Nanobody design notes: a computed series of side-chain swaps against a Pantoea fimbrial protein

The target was a fimbrial protein from Pantoea, possibly a single domain of it, with this sequence: MELARPEEPGGVLTFIPDKTDGTQGEIAGQGNNVVPYRIDGAEWKDSRWVAKNTAPMMLILNPGQQKLKPGTYSGTLNVKLDIP
The binder was a nanobody (VHH), numbered straight along its chain, and it started as: QVQLVESGGGLVQAGASLRLSCAASGSYSSNGDSINGWYRQAPGKQRELVAAIGNIDDYTNYADSVKGRFTISRDRAKNMVYLQMNSLKPEDTAVYYCNFLDFSGGPLTFSWGQGTQVTVSS

The two are predicted to dock like this:
């Protein structure tokens, strides 16, 4: 998935997951299923990802060995754009 | 909600090719910040990314183990996503799952299908 915001060149994007295990973001499904994820192309620190707004980025799921039911999982990933 | 149905799996010999298809139906984000992807899971192993393609600029990501052999593509008019798998190896044996991930600048959702089995015999 492309997360860049090219309409604001020179900006810095911060992605803040609403849920995290301290190393990756997490999306909760129905029931107690939790799916970790990361953003390739961004730097993880302080429980968030940071990247230039023009950097190519890809959100990648990391389900592990879980038996995931078919269907939809949802969560929140807050985005801030800081322009110098 | 997006519903995903995978097809095209089967039993093949090493070196063969298969083309997996994923039919998507239901509600989509119209804003275009989305990913279609293929993940796979072998027995006793983690479900791992195989290939992903972004909706806006078709940026792709491949697992190192499949680079040069597998190609993800899509047909937007038909709401179809494909995985062309060439030069198949026994290590590619797994259930392959289609994935749709949507990000709307806050809300983040993803969906999985039920999977299609690919078995590669030596």
């Amino acid at each position: 998935m492309e997360l860049a915001r090219p309409e604001e060149p020179g900006g810095v994007l911060t992605f803040i997951p609403d849920k995290t295990d301290g190393t990756q973001g997490e999306i909760a499904g129905q029931g107690n299923n939790v799916v970790p994820y990361r953003i390739d192309g961004a730097e993880w620190k302080d429980s968030r990802w940071v990247a230039k707004n023009t950097a190519p980025m890809m959100l990648i799921l990391n389900p592990g060995q879980q038996k995931l039911k078919p269907g939809t999982y949802s969560g929140t990933l807050n985005v801030k754009l800081d322009i110098p | 909600q997006v519903q995903l149905v995978e097809s095209g799996g089967g039993l093949v010999q090493a070196g063969a090719s298969l083309r997996l298809s994923c039919a998507a139906s239901g509600s989509y984000s119209s804003n275009g910040d989305s990913i279609n992807g293929w993940y796979r899971q072998a027995p006793g192993k983690q479900r791992e990314l195989v290939a992903a393609i972004g909706n806006i600029d078709d940026y792709t990501n491949y697992a190192d183990s499949v680079k040069g052999r597998f190609t993800i593509s899509r047909d937007r008019a038909k709401n179809m996503v494909y995985l062309q798998m060439n030069s198949l190896k026994p290590e590619d044996t797994a259930v392959y799952y289609c994935n749709f991930l949507d990000f709307s600048g806050g809300p983040l959702t993803f969906s999985w299908g039920q999977g299609t089995q690919v078995t590669v015999s030596s």

All structures and outcomes here came from computation; nothing was measured at the bench, and whether any of these designs really binds is unknown.

The modelled site on the target was mostly greasy. Its strands offered Leu13, Phe15, Ile27, Tyr37, Ile39, Leu59, Leu61, Tyr73, Leu77 and Val79, and the loops beside them added Pro56, Met57, Met58 and the stretch from Pro63 to Pro70. Met1, Glu2 and Leu3 lay at one edge. In the starting design, CDR3 of the binder ran along the target strand from Gly71 to Leu77, with backbone hydrogen bonds from Gly106, Leu108, Phe110 and Trp112. Leu101, Phe103, Leu108 and Phe110 covered the greasy surface. CDR1 and CDR2 sat nearer Met58 and the Met1 edge, where the binder's Asp57 was close to the target's Glu2, two negative charges side by side. The starting design was the baseline for step 1.

Step 1 made two swaps in CDR3, L108M and F110S. The interaction between the target and the L108M, F110S variant was predicted to suffer badly. In the baseline, Leu108 touched Ile27, Tyr37, Leu59 and Leu77, while Phe110 touched Ile27, Val35, Leu61 and Tyr73. The variant's placement was too uncertain for its new contacts to be read. Serine is small and polar, so it probably suited the greasy patch under Phe110 poorly, but the pair was not separated. The baseline was unchanged.

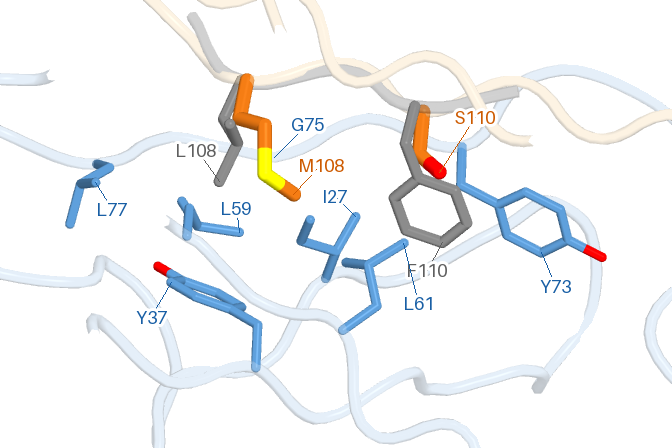
Close-up of L108M and F110S, with the variant laid onto the earlier design's pose: old side chains gray, new ones orange, and target residues Ile27, Tyr37, Leu59, Leu61, Tyr73, Gly75 and Leu77 blue. In every panel, a dashed line is a polar contact in that particular model; a bond that most other predictions lack is treated as absent in the text.

Step 2 made one swap in CDR1, D33Y. In the D33Y variant, the interaction with the target was predicted to be strengthened. Asp33 had only grazed Met1 and Glu2 of the target; Tyr33 rested against Leu3. A likely reason is that the swap took a negative charge away from the neighborhood of Glu2 and put an aromatic ring beside a greasy residue. D33Y was carried forward into the baseline.

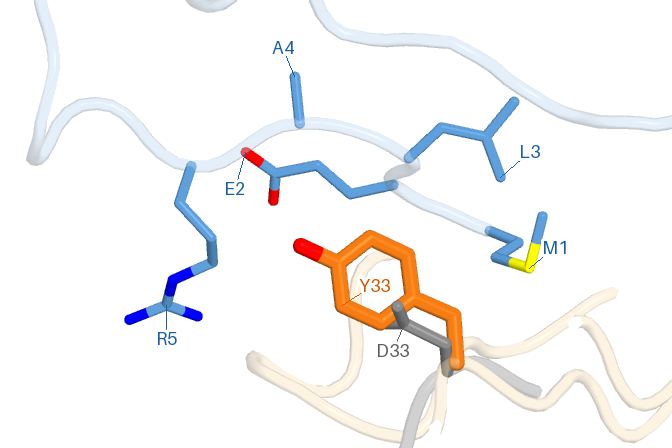
Close-up of D33Y beside target residues Met1, Glu2, Leu3, Ala4 and Arg5.

Step 3 made two swaps in CDR2, A52L and Y59F. Looking at A52L with Y59F, the predicted binding verdict was unfavorable. Leu52 still touched Met58, as Ala52 had. Phe59 also kept Met58 but gave up the contacts Tyr59 had made with Glu2 and Pro56. Elsewhere, Tyr33 came away from Leu3 and Ile35 from Met58. The bulkier Leu52 may have disturbed its neighbors, though the loss of the tyrosine hydroxyl could matter as much. The baseline stayed with D33Y alone.

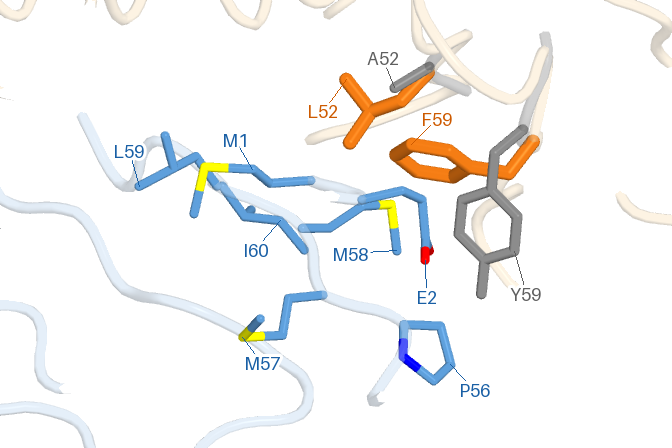
Close-up of Y59F and A52L near target residues Met1, Glu2, Pro56, Met57, Met58, Leu59 and Ile60.

Step 4 paired a CDR1 swap, Y33I, with a CDR2 swap, Y59L. Log entry: Y33I, Y59L against the baseline, predicted worse. Ile33 touched Met1, Glu2 and Leu3, a wider set than Tyr33 had reached. Leu59 kept only Glu2, where Tyr59 had also covered Pro56 and Met58. The contacts lost at 59 may have outweighed those gained at 33, since leucine lacks the broad ring of tyrosine. The baseline was kept.

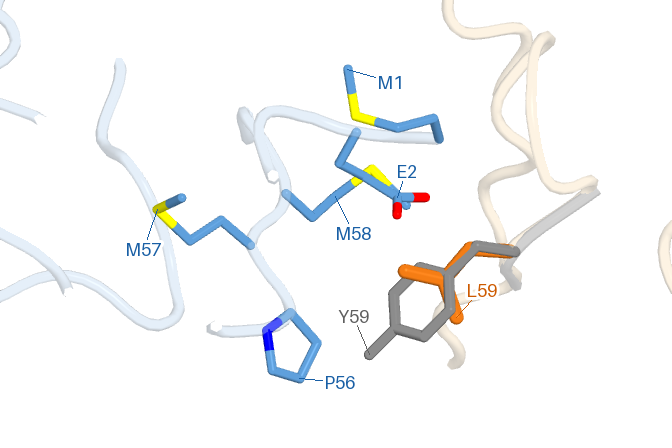
Close-up of Y59L near target residues Met1, Glu2, Pro56, Met57 and Met58.

Step 5 combined A52Y in CDR2 with G105I in CDR3. In simulations of the complex with the target, the A52Y, G105I variant was predicted to bind far less favorably than the baseline. Ala52 had sat against Met58, and Gly105 had passed lightly over Leu77 and Val79. No trustworthy placement came out for the variant, so the contacts cannot say what went wrong. Both swaps put a bulky side chain where a small one had been, and crowding is a reasonable guess for either or both. The baseline did not move.

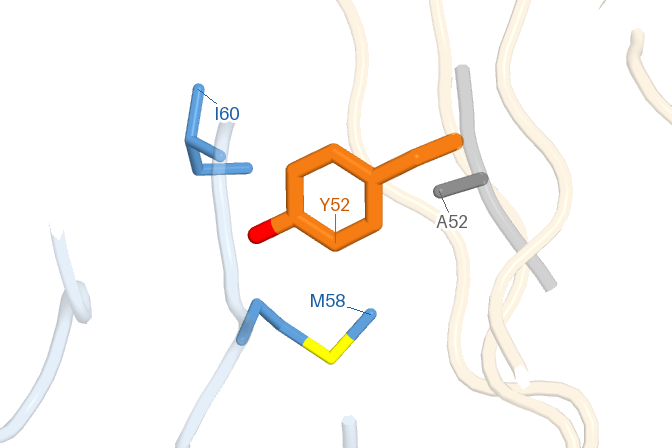
Close-up of A52Y near target residues Met58 and Ile60.

Step 6 made one swap in CDR1, S34Y. Scoring of S34Y against the target placed it below the baseline, as a prediction. Ser34 had made slight contact with Met1, and Tyr34 made equally slight contact with Glu2. The larger side chain therefore brought little new contact, and the contacts do not really explain the loss. Ser34 was retained.

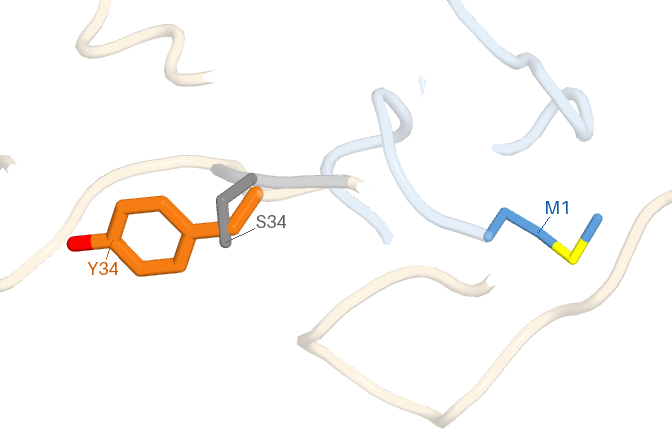
Close-up of S34Y near target residue Met1.

Step 7 made one swap in CDR3, F103L. The interaction between the target and the F103L variant was predicted to suffer heavily. Phe103 had lain across Phe15, Leu77 and Val79, all greasy target residues. Leu103 touched Leu3 instead and lost all three. Leucine is greasy too, so the likely shortfall was the size and flat ring of phenylalanine. Phe103 stayed in the baseline.

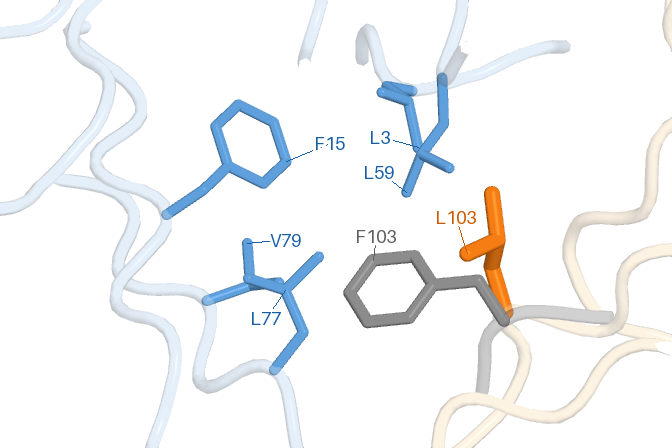
Close-up of F103L near target residues Leu3, Phe15, Leu59, Leu77 and Val79.

Step 8 returned to the same position with F103T. In the F103T variant, the interaction with the target was predicted to be greatly weakened. Thr103 met Leu3 and Leu59 rather than Phe15, Leu77 and Val79. The backbones of Ser34 and Asn55 gained hydrogen bonds to Glu2, and Ile35 moved against Glu2, while Tyr33 lost Leu3 and Tyr59 lost Glu2. Threonine is smaller and more polar than phenylalanine, which probably left the greasy patch poorly covered despite the new hydrogen bonds. The baseline was unchanged.

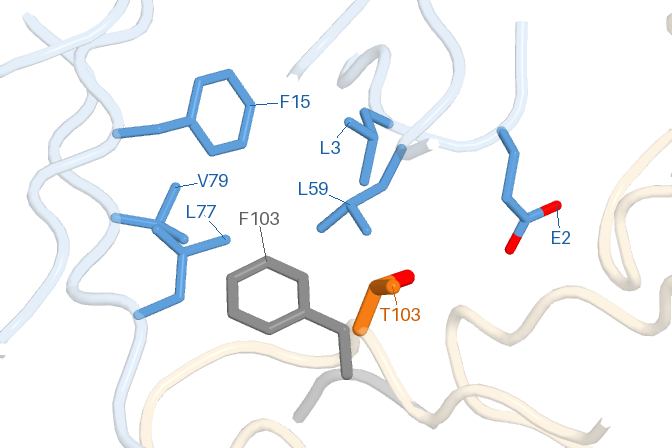
Close-up of F103T near target residues Glu2, Leu3, Phe15, Leu59, Leu77 and Val79.

Step 9 made two swaps in CDR3, L101P and F103Y. Looking at L101P with F103Y, the predicted binding verdict was strongly unfavorable. Pro101 touched Met1 in place of the Leu59 and Leu61 contacts of Leu101. Tyr103 reached Met1, Leu3 and Leu77, and its side chain hydrogen-bonded to the backbone of Leu77, but Phe15 and Val79 were lost. Gln46 picked up Gln65, and Tyr59 left Glu2. Proline is rigid and may have shifted the loop; the pair does not show which swap did the harm. The baseline was kept.

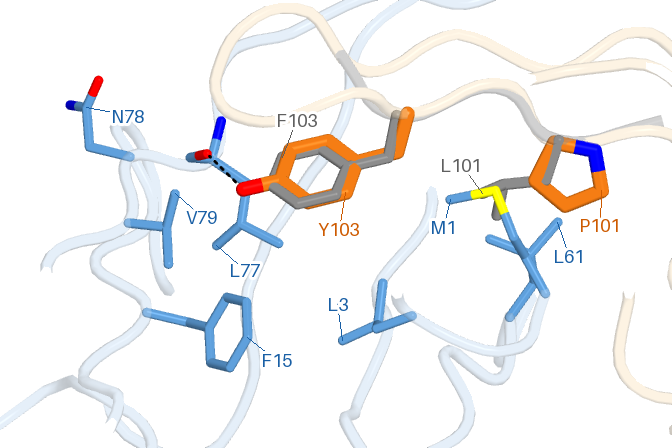
Close-up of F103Y and L101P near target residues Met1, Leu3, Phe15, Leu61, Leu77, Asn78 and Val79.

Step 10 made two more in CDR3, G106N and S111M. Log entry: G106N, S111M against the baseline, predicted far worse. Gly106 had shared a backbone-to-backbone hydrogen bond with Leu77, and Ser111 had hydrogen-bonded to Thr72. Both bonds disappeared, leaving Asn106 and Met111 in only light contact with the strand. Phe103 lost Val79 and Tyr33 lost Leu3, while Tyr59 exchanged Glu2 for Met1. Methionine cannot replace the hydrogen bond of a serine hydroxyl, which may account for part of the loss. Gly106 and Ser111 stayed.

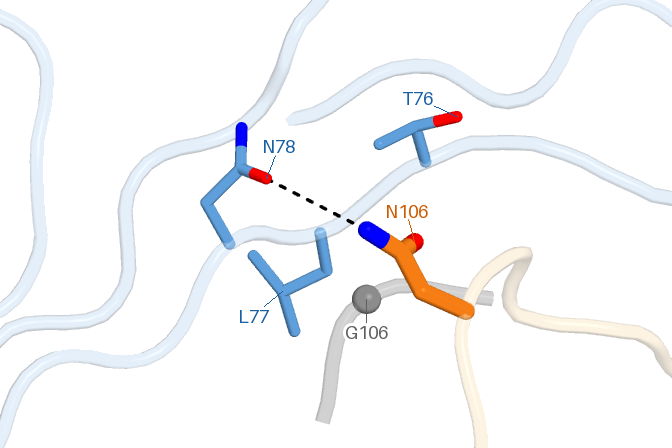
Close-up of G106N near target residues Thr76, Leu77 and Asn78.

Step 11 tested Y33F in CDR1. In simulations of the complex with the target, the Y33F variant was predicted to bind less favorably than the baseline. Phe33 only skimmed Glu2 and Arg5, whereas Tyr33 had rested on Leu3. Gln1 gained contact with Thr72 and Tyr59 with Met1. The swap removed just a hydroxyl, so that polar group may help at this edge, although the baseline model showed no hydrogen bond from it. Tyr33 remained.

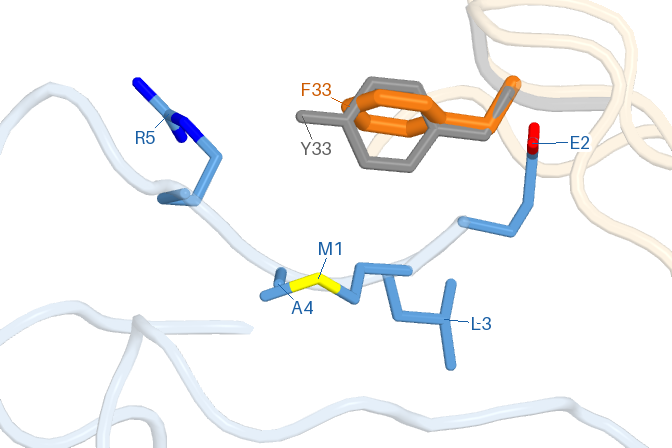
Close-up of Y33F near target residues Met1, Glu2, Leu3, Ala4 and Arg5.

Step 12 combined F103L with S111R, both in CDR3. Scoring of F103L with S111R placed the variant far below the baseline, as a prediction. Phe103 had covered Phe15, Leu77 and Val79, and Ser111 had held its hydrogen bond to Thr72. The variant's position on the target was again unreliable, so its contacts could not be compared. F103L had already been predicted to be harmful alone; exchanging a small serine for a long, charged arginine may have added to that. The baseline was unchanged.

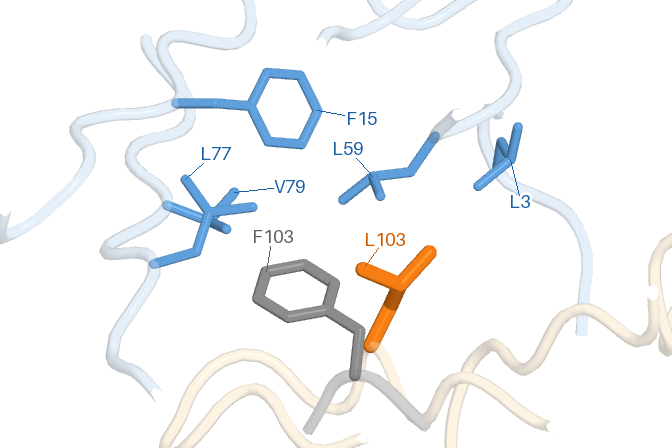
Close-up of F103L near target residues Leu3, Phe15, Leu59, Leu77 and Val79.

Step 13 paired I35A in CDR1 with F103L in CDR3. The interaction between the target and the I35A, F103L variant was predicted to suffer. Ala35 kept Met1 but lost Met58. Leu103 held Leu77 and Val79 and added Met1, but not Phe15. Leu101 gained Met1, and the backbone bond between Gly106 and Leu77 was lost. Leucine's smaller, ringless side chain remains a plausible weakness, but the effect of I35A could not be isolated. Neither swap was carried forward.

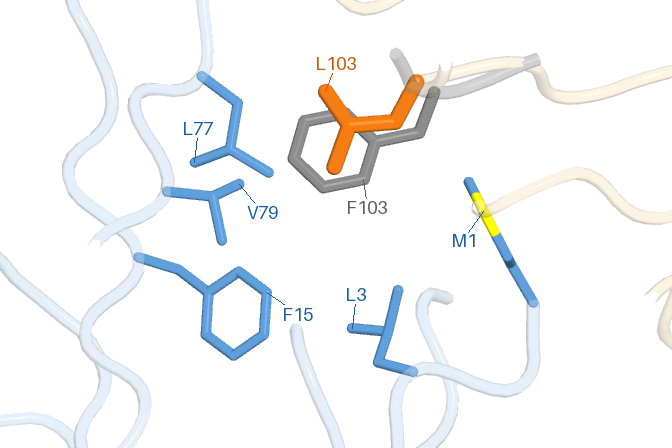
Close-up of F103L near target residues Met1, Leu3, Phe15, Leu77 and Val79.

Step 14 paired L101G with F103L in CDR3. In the L101G, F103L variant, the interaction with the target was predicted to be weakened. Gly101 only brushed Leu59, where Leu101 had covered Leu59 and Leu61. Leu103 turned up against Ile39 instead of its former partners. Asn55 gained Pro56 and a side-chain hydrogen bond to the backbone of Ala55, and Gln46 gained Gln65; Ala52 lost Met58, Tyr59 lost Glu2, and Asp57 was no longer close to Glu2. Two greasy side chains had shrunk together, which probably cost more than the new contacts returned. The baseline still carried D33Y alone.

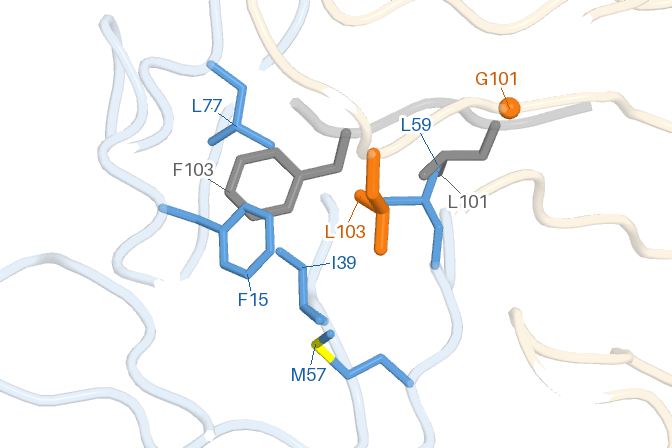
Close-up of F103L and L101G, with the old binder laid onto the new pose, near target residues Phe15, Ile39, Met57, Leu59 and Leu77.

Step 15 made two swaps in CDR3, L101V and F110V. Looking at L101V with F110V, the predicted binding verdict was favorable. Val101 touched Leu59 and Leu61 more lightly than Leu101 had. Val110 kept Ile27, Leu61 and the backbone bond with Tyr73, but gave up side-chain contact with Val35 and Tyr73. Tyr33 also lost Leu3, and Thr109 lost Ser74. These contacts do not explain a gain; at most, they suggest that a smaller side chain was tolerated at 110 while it stayed greasy. Both swaps joined D33Y in the baseline.

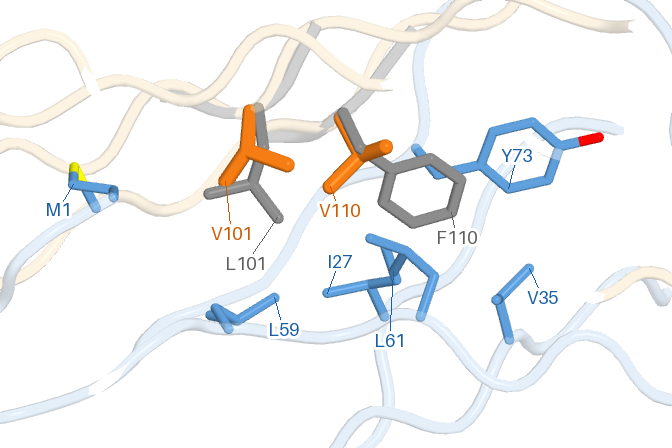
Close-up of F110V and L101V near target residues Met1, Ile27, Val35, Leu59, Leu61 and Tyr73.

Step 16 combined G54S in CDR2 with F103T in CDR3. Log entry: G54S, F103T against the baseline, predicted worse. Ser54 settled on Met58, which Gly54 had only grazed, and the Tyr33 side chain gained a hydrogen bond to the backbone of Met57. Phe103, however, had covered Met1, Leu3, Leu77 and Val79 in this baseline, and Thr103 kept just a light touch on Leu77. The small, partly polar threonine again looked like a poor cover for greasy residues, though G54S was not tested apart. The baseline was kept.

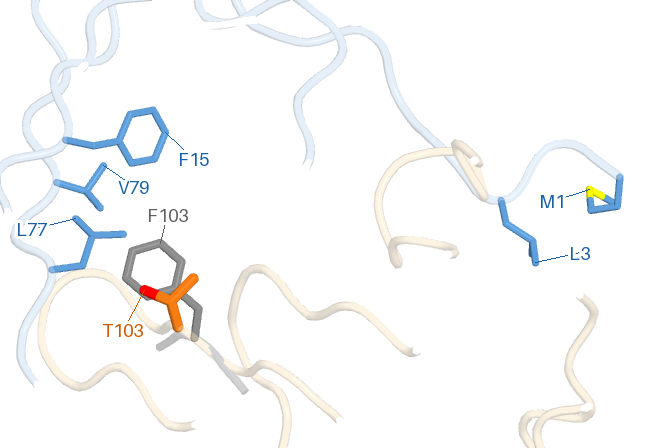
Close-up of F103T near target residues Met1, Leu3, Phe15, Leu77 and Val79.

Step 17 made two neighboring swaps in CDR1, S34Y and I35A. In simulations of the complex with the target, the S34Y, I35A variant was predicted to bind more favorably than the baseline. Neither Ser34 nor Tyr34 held a steady contact with the target. Ala35 kept Met58 but lost Met1 and Leu59, and Phe103 lost Leu3 and Leu77. Tyr33, in turn, gained Leu13, Met57 and a side-chain hydrogen bond to the backbone of Asn53, and Asp57 was no longer close to Glu2. The smaller Ala35 may have given Tyr33 room to settle, but the two swaps share the credit. Both joined D33Y, L101V and F110V in the baseline.

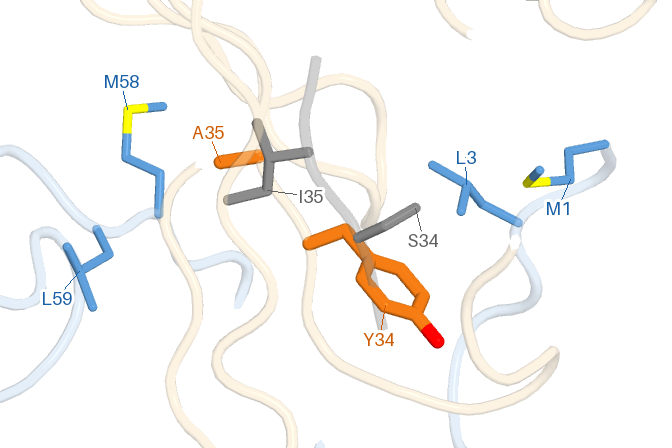
Close-up of I35A and S34Y near target residues Met1, Leu3, Met58 and Leu59.

Step 18 made one swap in CDR2, G54R. Scoring of G54R against the target placed it below the baseline, as a prediction. Gly54 had only grazed Met57 and Met58. Arg54 rested on Met58, and its side chain hydrogen-bonded to the backbone of Met57. Tyr33 meanwhile lost Leu13, Met57 and its hydrogen bond to Asn53. The long arginine probably disturbed the space Tyr33 had been using, so the gain at 54 came with a loss next door. Gly54 was retained.

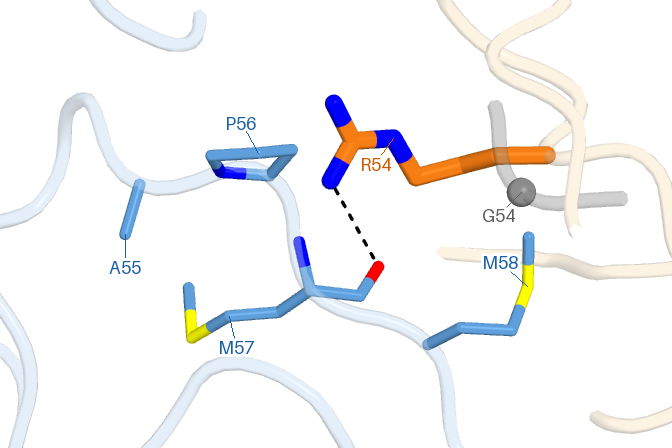
Close-up of G54R near target residues Ala55, Pro56, Met57 and Met58.

The overall best was therefore the design from step 17, carrying D33Y, S34Y, I35A, L101V and F110V, and it was predicted to be far better than the start. Its sequence: QVQLVESGGGLVQAGASLRLSCAASGSYSSNGYYANGWYRQAPGKQRELVAAIGNIDDYTNYADSVKGRFTISRDRAKNMVYLQMNSLKPEDTAVYYCNFVDFSGGPLTVSWGQGTQVTVSS

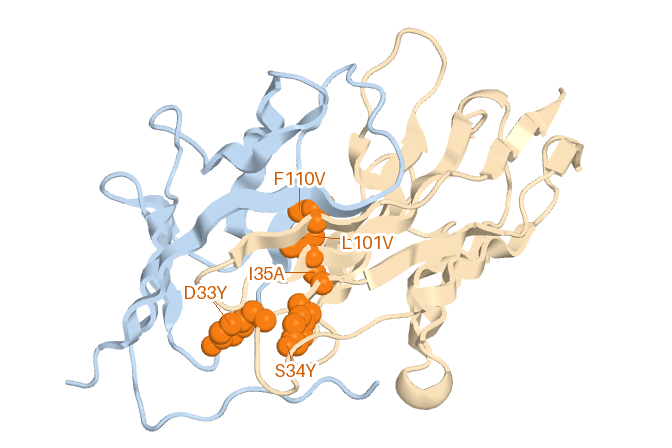
The whole final complex, target pale blue and binder pale orange, with the side chains that differ from the start shown as orange spheres.

Taken together, the predictions favored a binder that lines its CDR3 up with the target strand from Gly71 to Leu77 and covers the greasy surface beside it. Gly106, Leu108, Val110 and Trp112 supplied the backbone hydrogen bonds in the final model, and Ser111 added one to Thr72. Position 103 gave the steadiest lesson: it wanted phenylalanine. Leucine and threonine were each predicted to be far worse alone, and tyrosine also fell short, though only alongside L101P. Position 110 appeared to accept valine but not serine, with the doubt that each came with a partner.

At position 33 the predictions favored tyrosine over aspartate and phenylalanine. In the final model it reached Leu13, Phe15 and Met57 and hydrogen-bonded to the backbone of Asn53. Tyr59 also looked worth keeping, since it met Pro56, Met57 and Met58 and hydrogen-bonded to Asp40; phenylalanine and leucine there were tried only in losing pairs. Small residues seemed to suit 52 and 54 near Met58, with G54R the clearest warning against bulk. Alanine at 35 and tyrosine at 34 were favored together, but S34Y alone was not in the earlier baseline, so their value may depend on their surroundings. The predictions advise against negative charge near Glu2, small or polar replacements for Phe103, and new contacts bought by displacing Tyr33.